# Nanobody design against a Pseudomonas calcium-binding protein

Target, a calcium-binding protein from Pseudomonas (possibly one domain of it): MATINGNNNANTLTGGAPADTLNGQGGNDTLDGGAGNDLLIGGRGNDTYRFGLGYGADVVDNSGGTNNDVDVIALISINASDIRLYRIGNDLVLTLLASGETLTVSQYFLDADHAIDRTSELNLPIDNR

Starting nanobody, numbered sequentially along the chain: QVQLVESGGGSVQAGGSLRLSCAASGNIDSIRILGWFRQAPGKEREGVAALRIGLGSTYYADSVKGRFTVSLDNAKNTVYLQMNSLKPEDTALYYCAAGEVFPLSGTLSPEVYDYWGQGTQVTVSA

The predicted pose of the binder on its target:
Amino acid sequence: MATINGNNNANTLTGGAPADTLNGQGGNDTLDGGAGNDLLIGGRGNDTYRFGLGYGADVVDNSGGTNNDVDVIALISINASDIRLYRIGNDLVLTLLASGETLTVSQYFLDADHAIDRTSELNLPIDNR
Amino acid sequence: QVQLVESGGGSVQAGGSLRLSCAASGNIDSIRILGWFRQAPGKEREGVAALRIGLGSTYYADSVKGRFTVSLDNAKNTVYLQMNSLKPEDTALYYCAAGEVFPLSGTLSPEVYDYWGQGTQVTVSA
Repeated sequence: MATINGNNNANTLTGGAPADTLNGQGGNDTLDGGAGNDLLIGGRGNDTYRFGLGYGADVVDNSGGTNNDVDVIALISINASDIRLYRIGNDLVLTLLASGETLTVSQYFLDADHAIDRTSELNLPIDNR
Repeated sequence: QVQLVESGGGSVQAGGSLRLSCAASGNIDSIRILGWFRQAPGKEREGVAALRIGLGSTYYADSVKGRFTVSLDNAKNTVYLQMNSLKPEDTALYYCAAGEVFPLSGTLSPEVYDYWGQGTQVTVSA
């Protein structure tokens, strides 16, 4: 288990095979936990969290940003039809259907900008209807 | 590669309605976010509405809330923008956009969008 810290500049943080903690701090960061069950903390700035097959069960803590931040998940070689989205408590859980691996966005639904129309189910990918 | 083709633009009097369409084709399986942007002459392109794939949630610029509705027809791979109670200040070239990243925030920011249509003109007369 390693803790990998960035600084207030744009950083690219890459974990290894073990469970790692990646903390981008400030700046526009790219966080790639690699294999293992990783904790990804973007911090302030526009952050990119990478995820795909073989990445294990990762957790994103995107609480350090502001209303104006542009934070994204980059799904690597994963089609929209290959995933399922769940709400568990206030967490958003993205599940890869082929492997059961997950990316959990901690407390995603506490942010007012993430409100879901209560009549909407978490929808299937665009090509599954 | 994803291609986006807008249609449905035109001229309408204030208070009227239009529905814009955006047909998506190509490698659309990678798309996570769909959005509508607009650019009036001499102004910067601004985000109008967005729809998150999978979650189905929508987001709107304050200037259009309650008047515009974004929706998706999965069977036709077509996203719509229903524009009601149109005002002259809605006059602009409207662009459809699609992104491959899954946005956690900044859904109306152009930087989360990878593919753009050519635009369809909407003109609202007083």

All structures and binding outcomes here are computer predictions, not measurements.

## The CDR1 and CDR3 loops

Candidate 1 combined R32Y, L34V and S105N, which per the model probably boosted affinity greatly. Binder Arg32 had packed against target Leu75 and Ala80 and hydrogen-bonded to the Ile78 backbone. Tyrosine kept those contacts, reached Ile83 and added bonds to the Asn79 and Ala80 backbone, suggesting that a ring with a polar tip suited this patch. Binder Asn105 bonded to target Asp71, as serine had, while position 34 made no steady contact. All three mutations entered the parent, their individual contributions unresolved.

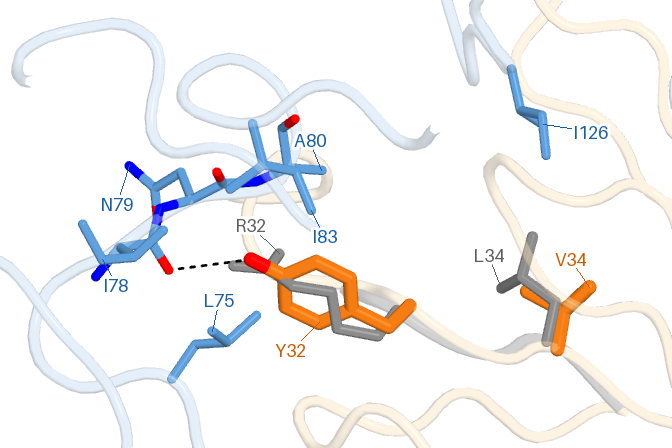
R32Y and L34V with target Leu75, Ala80 and Ile83, showing old side chains in gray, new ones in orange and target residues in blue. Dashes in these pictures mark polar contacts in a single prediction; the text counts only contacts that most of the models share.

Candidate 2 carried T107W, and our model estimated that binding hardly changed. Threonine had no steady partner, whereas tryptophan met target Arg118 in a shifted pose. New bonds formed to target Glu121, but binder Asp29 lost target Ser81, perhaps an even trade. The parent stayed.

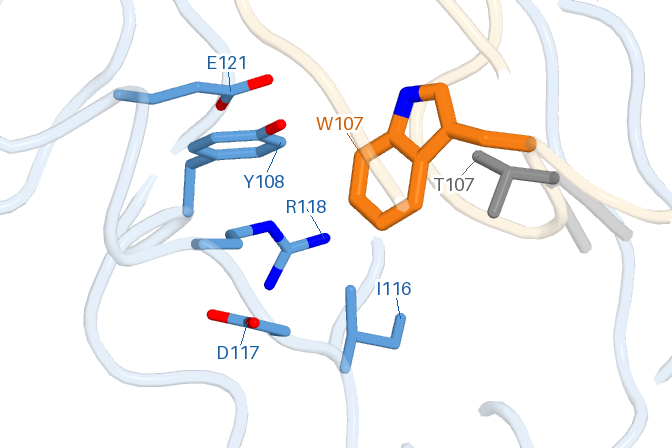
T107W with target Arg118 and Glu121.

In candidate 3, L104I, N105I and V112F were a large predicted loss for binding. The model could not place this nanobody reliably, and it was dropped. In the parent, Leu104 had nestled among target Tyr49, Ile73, Val105 and Tyr108, while binder Val112 only grazed the surface. Isoleucine at 105 could not supply asparagine's side-chain hydrogen bonds to target Asp71, one possible cost among the three changes.

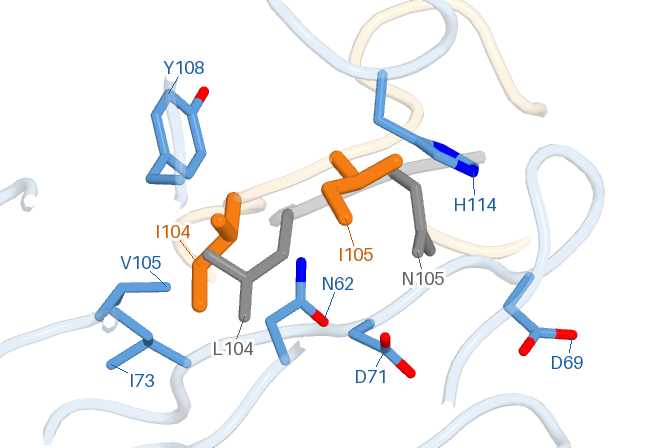
L104I and N105I with target Asp71, Ile73 and Tyr108.

## CDR2 and its neighboring loops

Candidate 4 introduced D29L, G54D and L55I, which per the model probably lowered affinity sharply. Binder Leu29 kept the backbone bond to target Ala80 but lost aspartate's contacts with Asn79 and Ser81. Binder Asp54 set a charge against hydrophobic target Leu85, and binder Ile55 exchanged target Leu92, Tyr108 and Ile126 for Leu122. Any of these could have hurt, and none was kept.

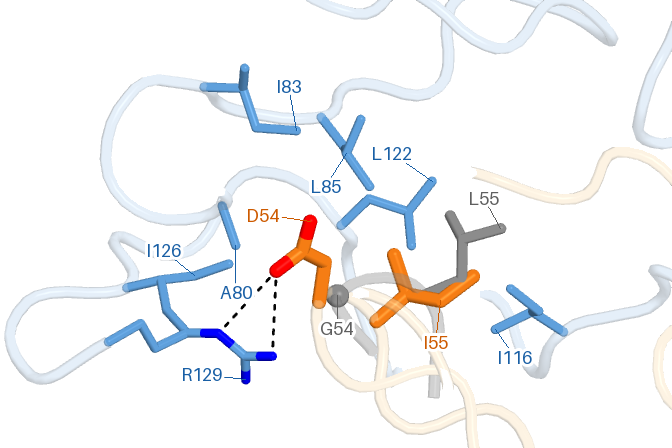
L55I and G54D with target Leu85, Leu122 and Ile126.

For candidate 5, our model estimated that E111D left binding about the same. Glutamate had rested on target Val70, which the shorter aspartate scarcely reached, so that contact seemed dispensable. The parent retained Glu111.

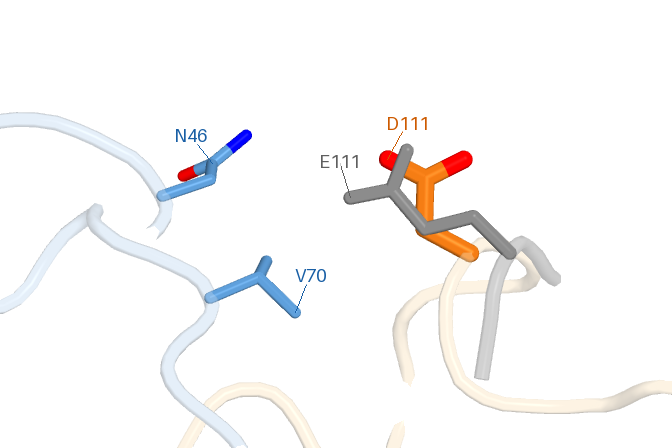
E111D with target Asn46 and Val70.

Candidate 6, with F102Y, G106R and E111V, was a predicted loss for binding and was set aside. Binder Tyr102 preserved the backbone bond to target Ile73 but lost Leu92, possibly because its hydroxyl suited that nonpolar site poorly. Binder Arg106 packed on target Asn68 and Val70, where glycine had made little contact, and binder Val111 still met Val70. Binder Asp29 also released target Ser81, leaving the cause uncertain.

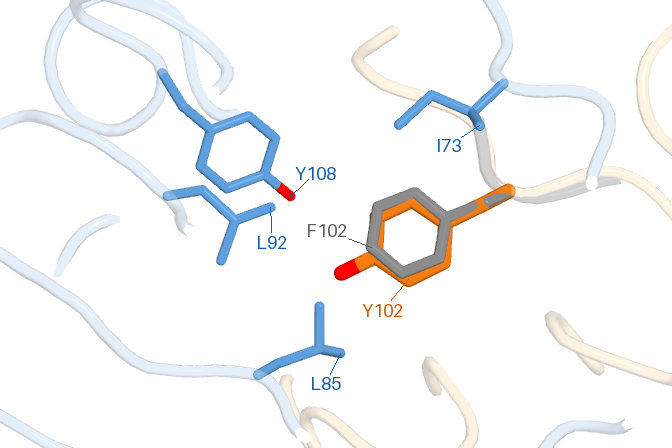
F102Y with target Ile73, Leu85 and Leu92.

Candidate 7 carried only G106I, which per the model probably reduced affinity greatly. Glycine had brushed target Asp69 and Val70, but isoleucine found no steady partner. The pose shifted, and binder Tyr32, Phe102 and Leu104 lost target Ile83, Leu92 and Tyr108, respectively. The loop may have needed glycine's small size or backbone freedom. The parent was unchanged.

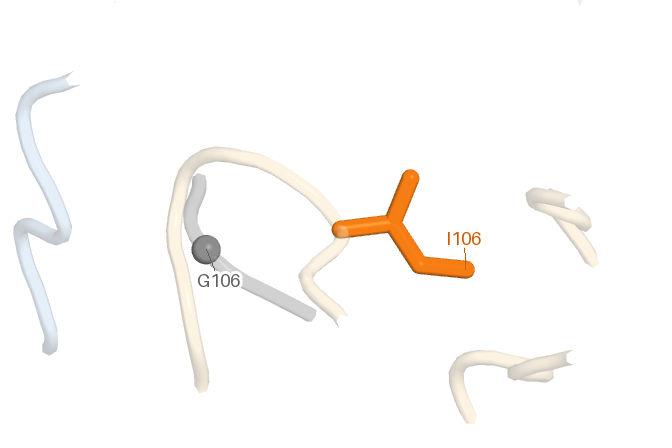
G106I, with the old binder laid onto the new pose and no target residue near enough to draw.

Candidate 8 combined L55Y, Y59F and N105T, and our model estimated little change in binding. Binder Tyr55 retained only target Leu85 among leucine's partners, and binder Phe59 lost target Asp113. Binder Thr105 bonded to the backbone of target Asp69 and Asp71. The contacts did not explain why the lost packing cost so little. None was carried forward.

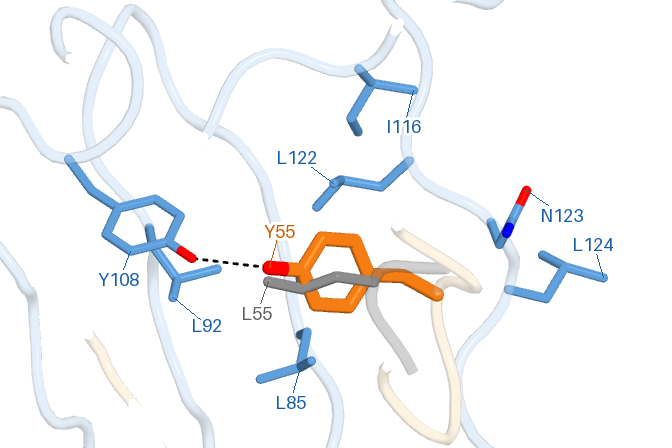
L55Y with target Leu85, Leu92 and Tyr108.

## Around target Ala80 and Val70

In candidate 9, G54V and G106Y were a predicted gain for binding, and both entered the parent. Each glycine had only skimmed the target. In a shifted pose, binder Val54 lay against target Ala80, Ile83 and Leu85, a plausible hydrophobic match, and binder Tyr106 met target Val70. Binder Asn105, however, lost its backbone pairing with target Asp71.

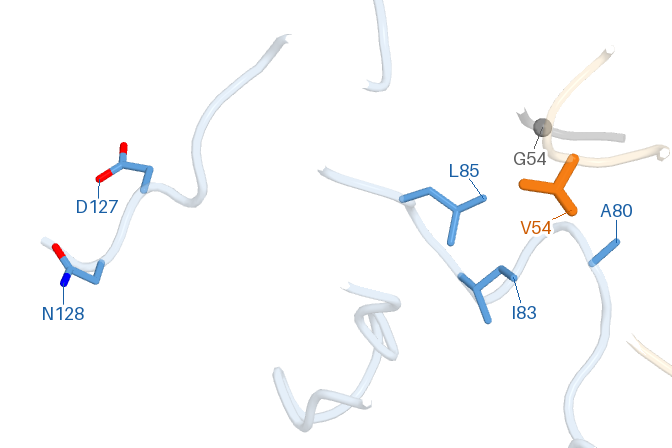
G54V with target Ala80, Ile83 and Leu85.

Candidate 10 brought S30N, Y32H and Y106I, which per the model probably weakened affinity severely. No dependable pose emerged, and the parent stayed. Binder Ser30 had been peripheral, but histidine may have failed to reproduce Tyr32's bonds to the target backbone. Isoleucine at binder position 106 had also fared badly alone.

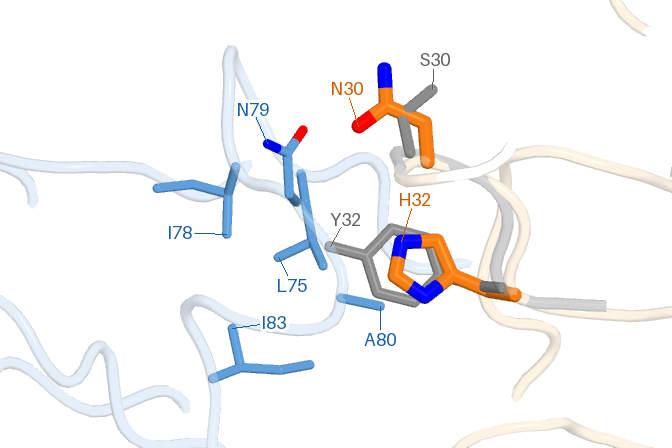
Y32H and S30N with target Ile78, Asn79 and Ala80.

For candidate 11, our model estimated that the reversion Y106G boosted binding. Tyrosine's packing on target Val70 disappeared, but binder Asn105 regained its backbone pairing with target Asp71, and binder Leu55 and Tyr59 recovered target Tyr108 and Asp113, respectively. This new parent differed from candidate 1 only by G54V, so the valine earned the credit for the earlier gain.

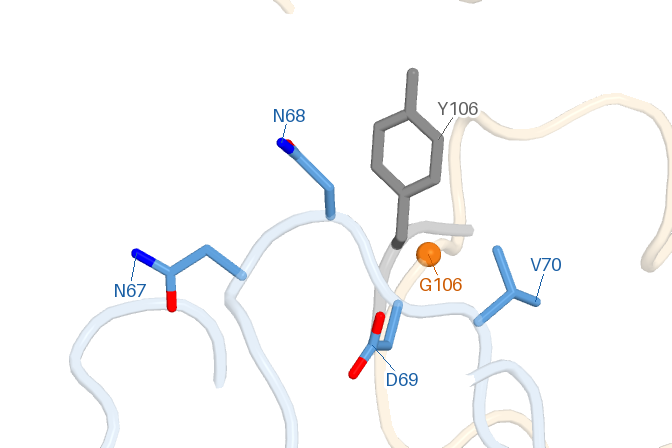
Y106G with target Asp69 and Val70.

## CDR3 along the target strand

Candidate 12 carried V101L, which per the model probably did not alter affinity appreciably. Leucine kept target Val72 and reached Ala74, while binder Phe102 picked up target Leu94. The extra packing apparently added little, and the parent kept valine.

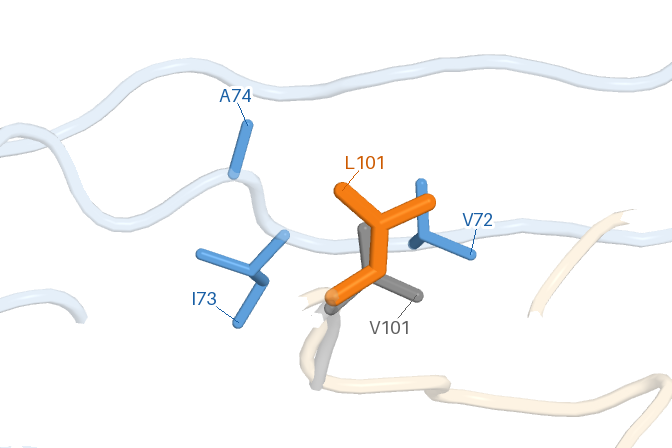
V101L with target Val72 and Ala74.

Candidate 13 joined V101L with L104V and T107W, and our model estimated that binding improved. Binder Leu101 again reached target Ala74. The smaller Val104 gave up target Tyr49, Asn62 and Val105 but held Ile73, Tyr108 and the hydrogen bonds to Asp71 and His114. Binder Trp107 packed on target Asp113 and His114, where threonine had no steady contact. V101L and, on an earlier parent, T107W had been neutral alone, so either L104V or the combination could have been responsible. All three entered the parent.

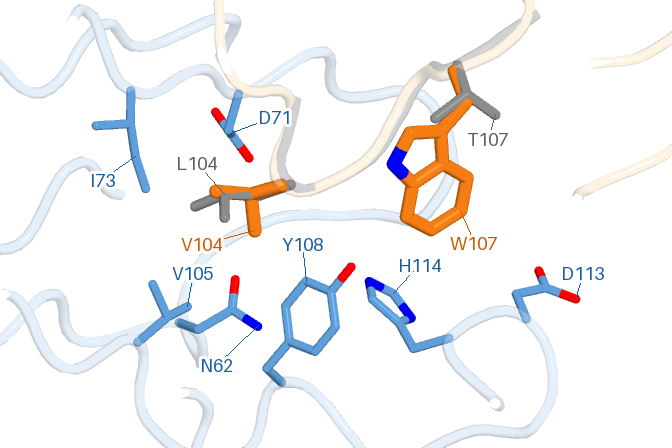
L104V and T107W with target Ile73, Tyr108, Asp113 and His114.

In candidate 14, V54K, Y59H and L101S were a large predicted loss for binding and were discarded. Binder Lys54 traded valine's hydrophobic packing for a bond to the target Ala80 backbone. Binder His59 bonded to target Asp113 instead of packing on it, and binder Ser101 lost target Ala74. The new polar bonds seemingly could not replace the nonpolar contact.

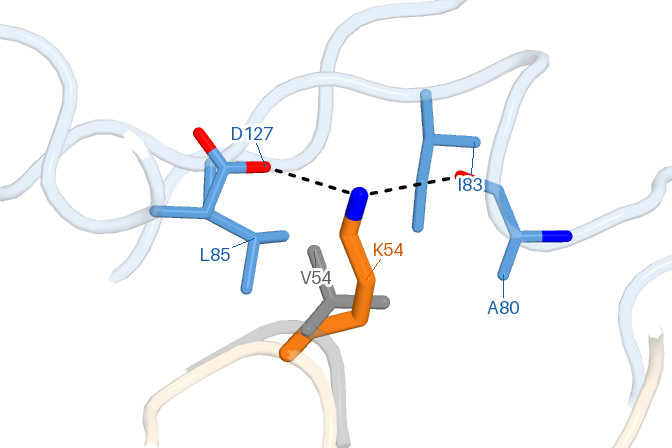
V54K with target Ala80, Ile83 and Leu85.

Candidate 15 combined S30L, W107Y and S109I, which per the model probably lowered affinity substantially. Binder position 30 remained marginal, and 109 still touched target Val70. Binder Tyr107 bonded to target Tyr108 and His114 but lacked tryptophan's packing on Asp113. Binder Arg52 also lost target Asp113, and binder Val104 lost target Tyr108, suggesting a loosening of this region. The parent stood.

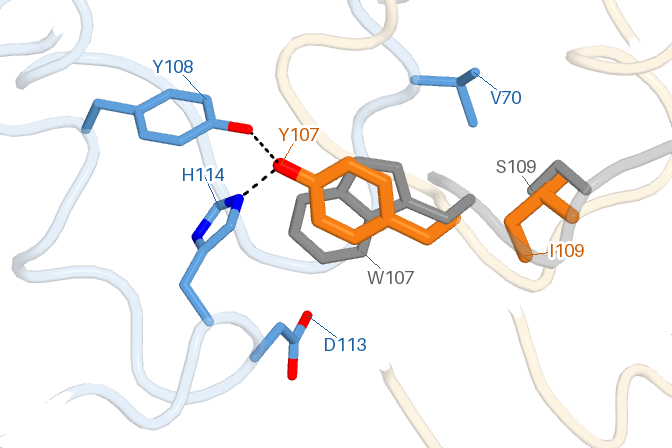
W107Y and S109I with target Val70, Tyr108, Asp113 and His114.

For candidate 16, our model estimated that F102P diminished binding drastically, and it offered no trustworthy pose. Phenylalanine had paired its backbone with target Ile73 and packed among Ile73, Leu75, Leu85, Leu92 and Leu94. Proline lacks both the aromatic ring and a backbone NH, so it plausibly disrupted both roles. Phe102 was retained.

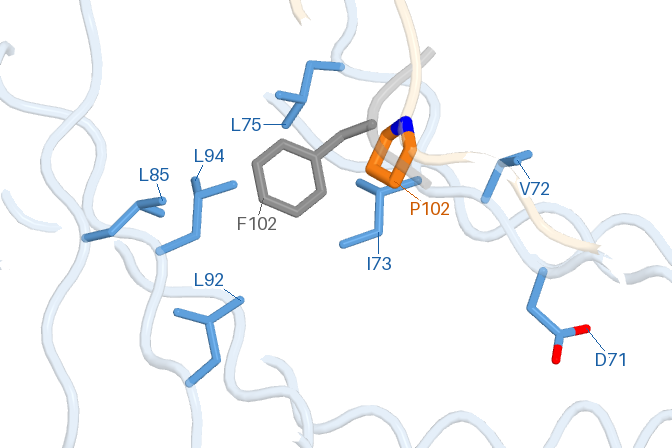
F102P laid onto the earlier design's pose, with target Ile73, Leu85 and Leu92.

## Around target Ile83 and Leu85

Candidate 17, with V54L, L55F and N105Q, was a large predicted loss for binding and was not adopted. Locally, little looked amiss: binder Leu54 kept valine's partners, Phe55 exchanged target Ile126 for Leu92 and Phe109, and binder Gln105 still bonded to target Asp71. However, binder Tyr32 and Arg52 each lost a bond to the target backbone, and binder Val104 left target Tyr108. The added bulk may have displaced these neighbors.

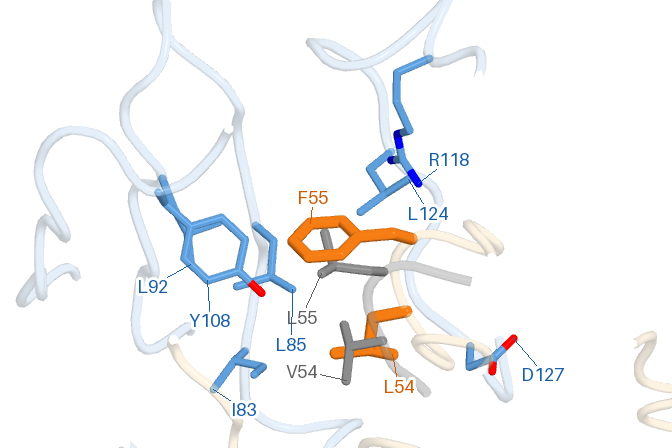
L55F and V54L with target Ile83, Leu85, Leu92 and Tyr108.

Candidate 18 introduced Y32W, R52G and L101F, which per the model probably cut affinity sharply. Binder Trp32 packed broadly but made none of tyrosine's hydrogen bonds, and Gly52 forfeited arginine's bond to the target Asp113 backbone. Binder Phe101 kept leucine's partners, while Asp29 lost its backbone bond to target Ala80. The missing bonds offered a likely explanation, though no mutation was isolated. The parent stayed.

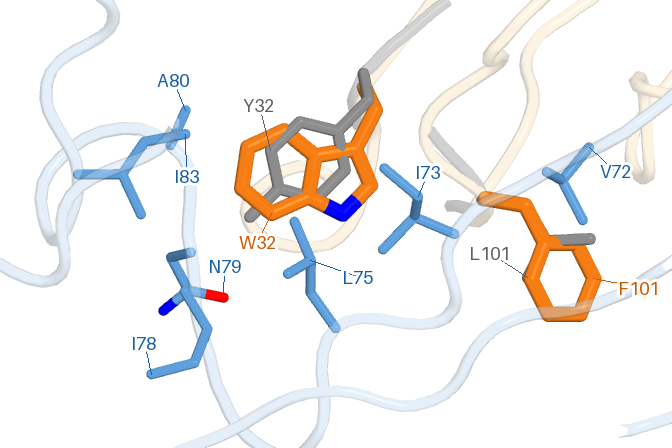
Y32W and L101F with target Val72, Leu75, Asn79 and Ala80.

## The whole interface

Candidate 13 was the best design, predicted to bind far better than the start. It carried R32Y, L34V, G54V, V101L, L104V, S105N and T107W.

Its sequence: QVQLVESGGGSVQAGGSLRLSCAASGNIDSIYIVGWFRQAPGKEREGVAALRIVLGSTYYADSVKGRFTVSLDNAKNTVYLQMNSLKPEDTALYYCAAGELFPVNGWLSPEVYDYWGQGTQVTVSA

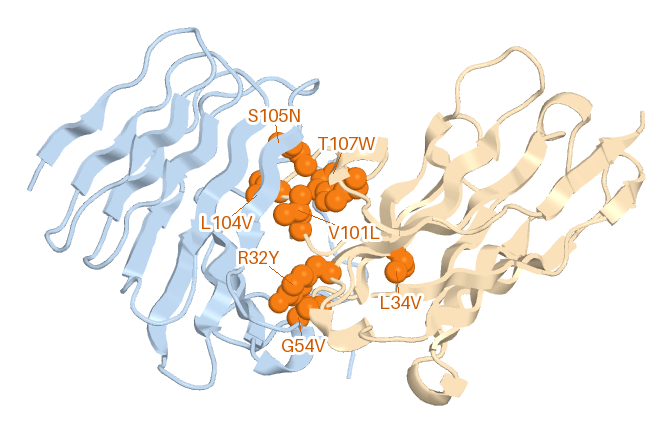
The final complex, with the target pale blue, the binder pale orange and side chains that differ from the start as orange spheres.

The predictions favored a CDR3 whose backbone paired with target Asp71 and Ile73. On the binder, that went with phenylalanine at 102 for the leucine-rich patch, valine or leucine at 101 and 104, a compact hydrogen-bonding residue at 105 and glycine at 106. Binder Trp107 beside target Asp113 and His114 was favored only in combination.

In the other binder loops, the predictions preferred Val54 against target Ala80, Ile83 and Leu85, the clearest single gain. Evidence from combined mutations also supported keeping binder Asp29, Tyr32 and Arg52 for their bonds to the target backbone. The predictions argued directly against proline at binder position 102 and bulk at 106, and more tentatively against charge at 54, replacing Tyr32, or enlarging 54, 55 and 105 together.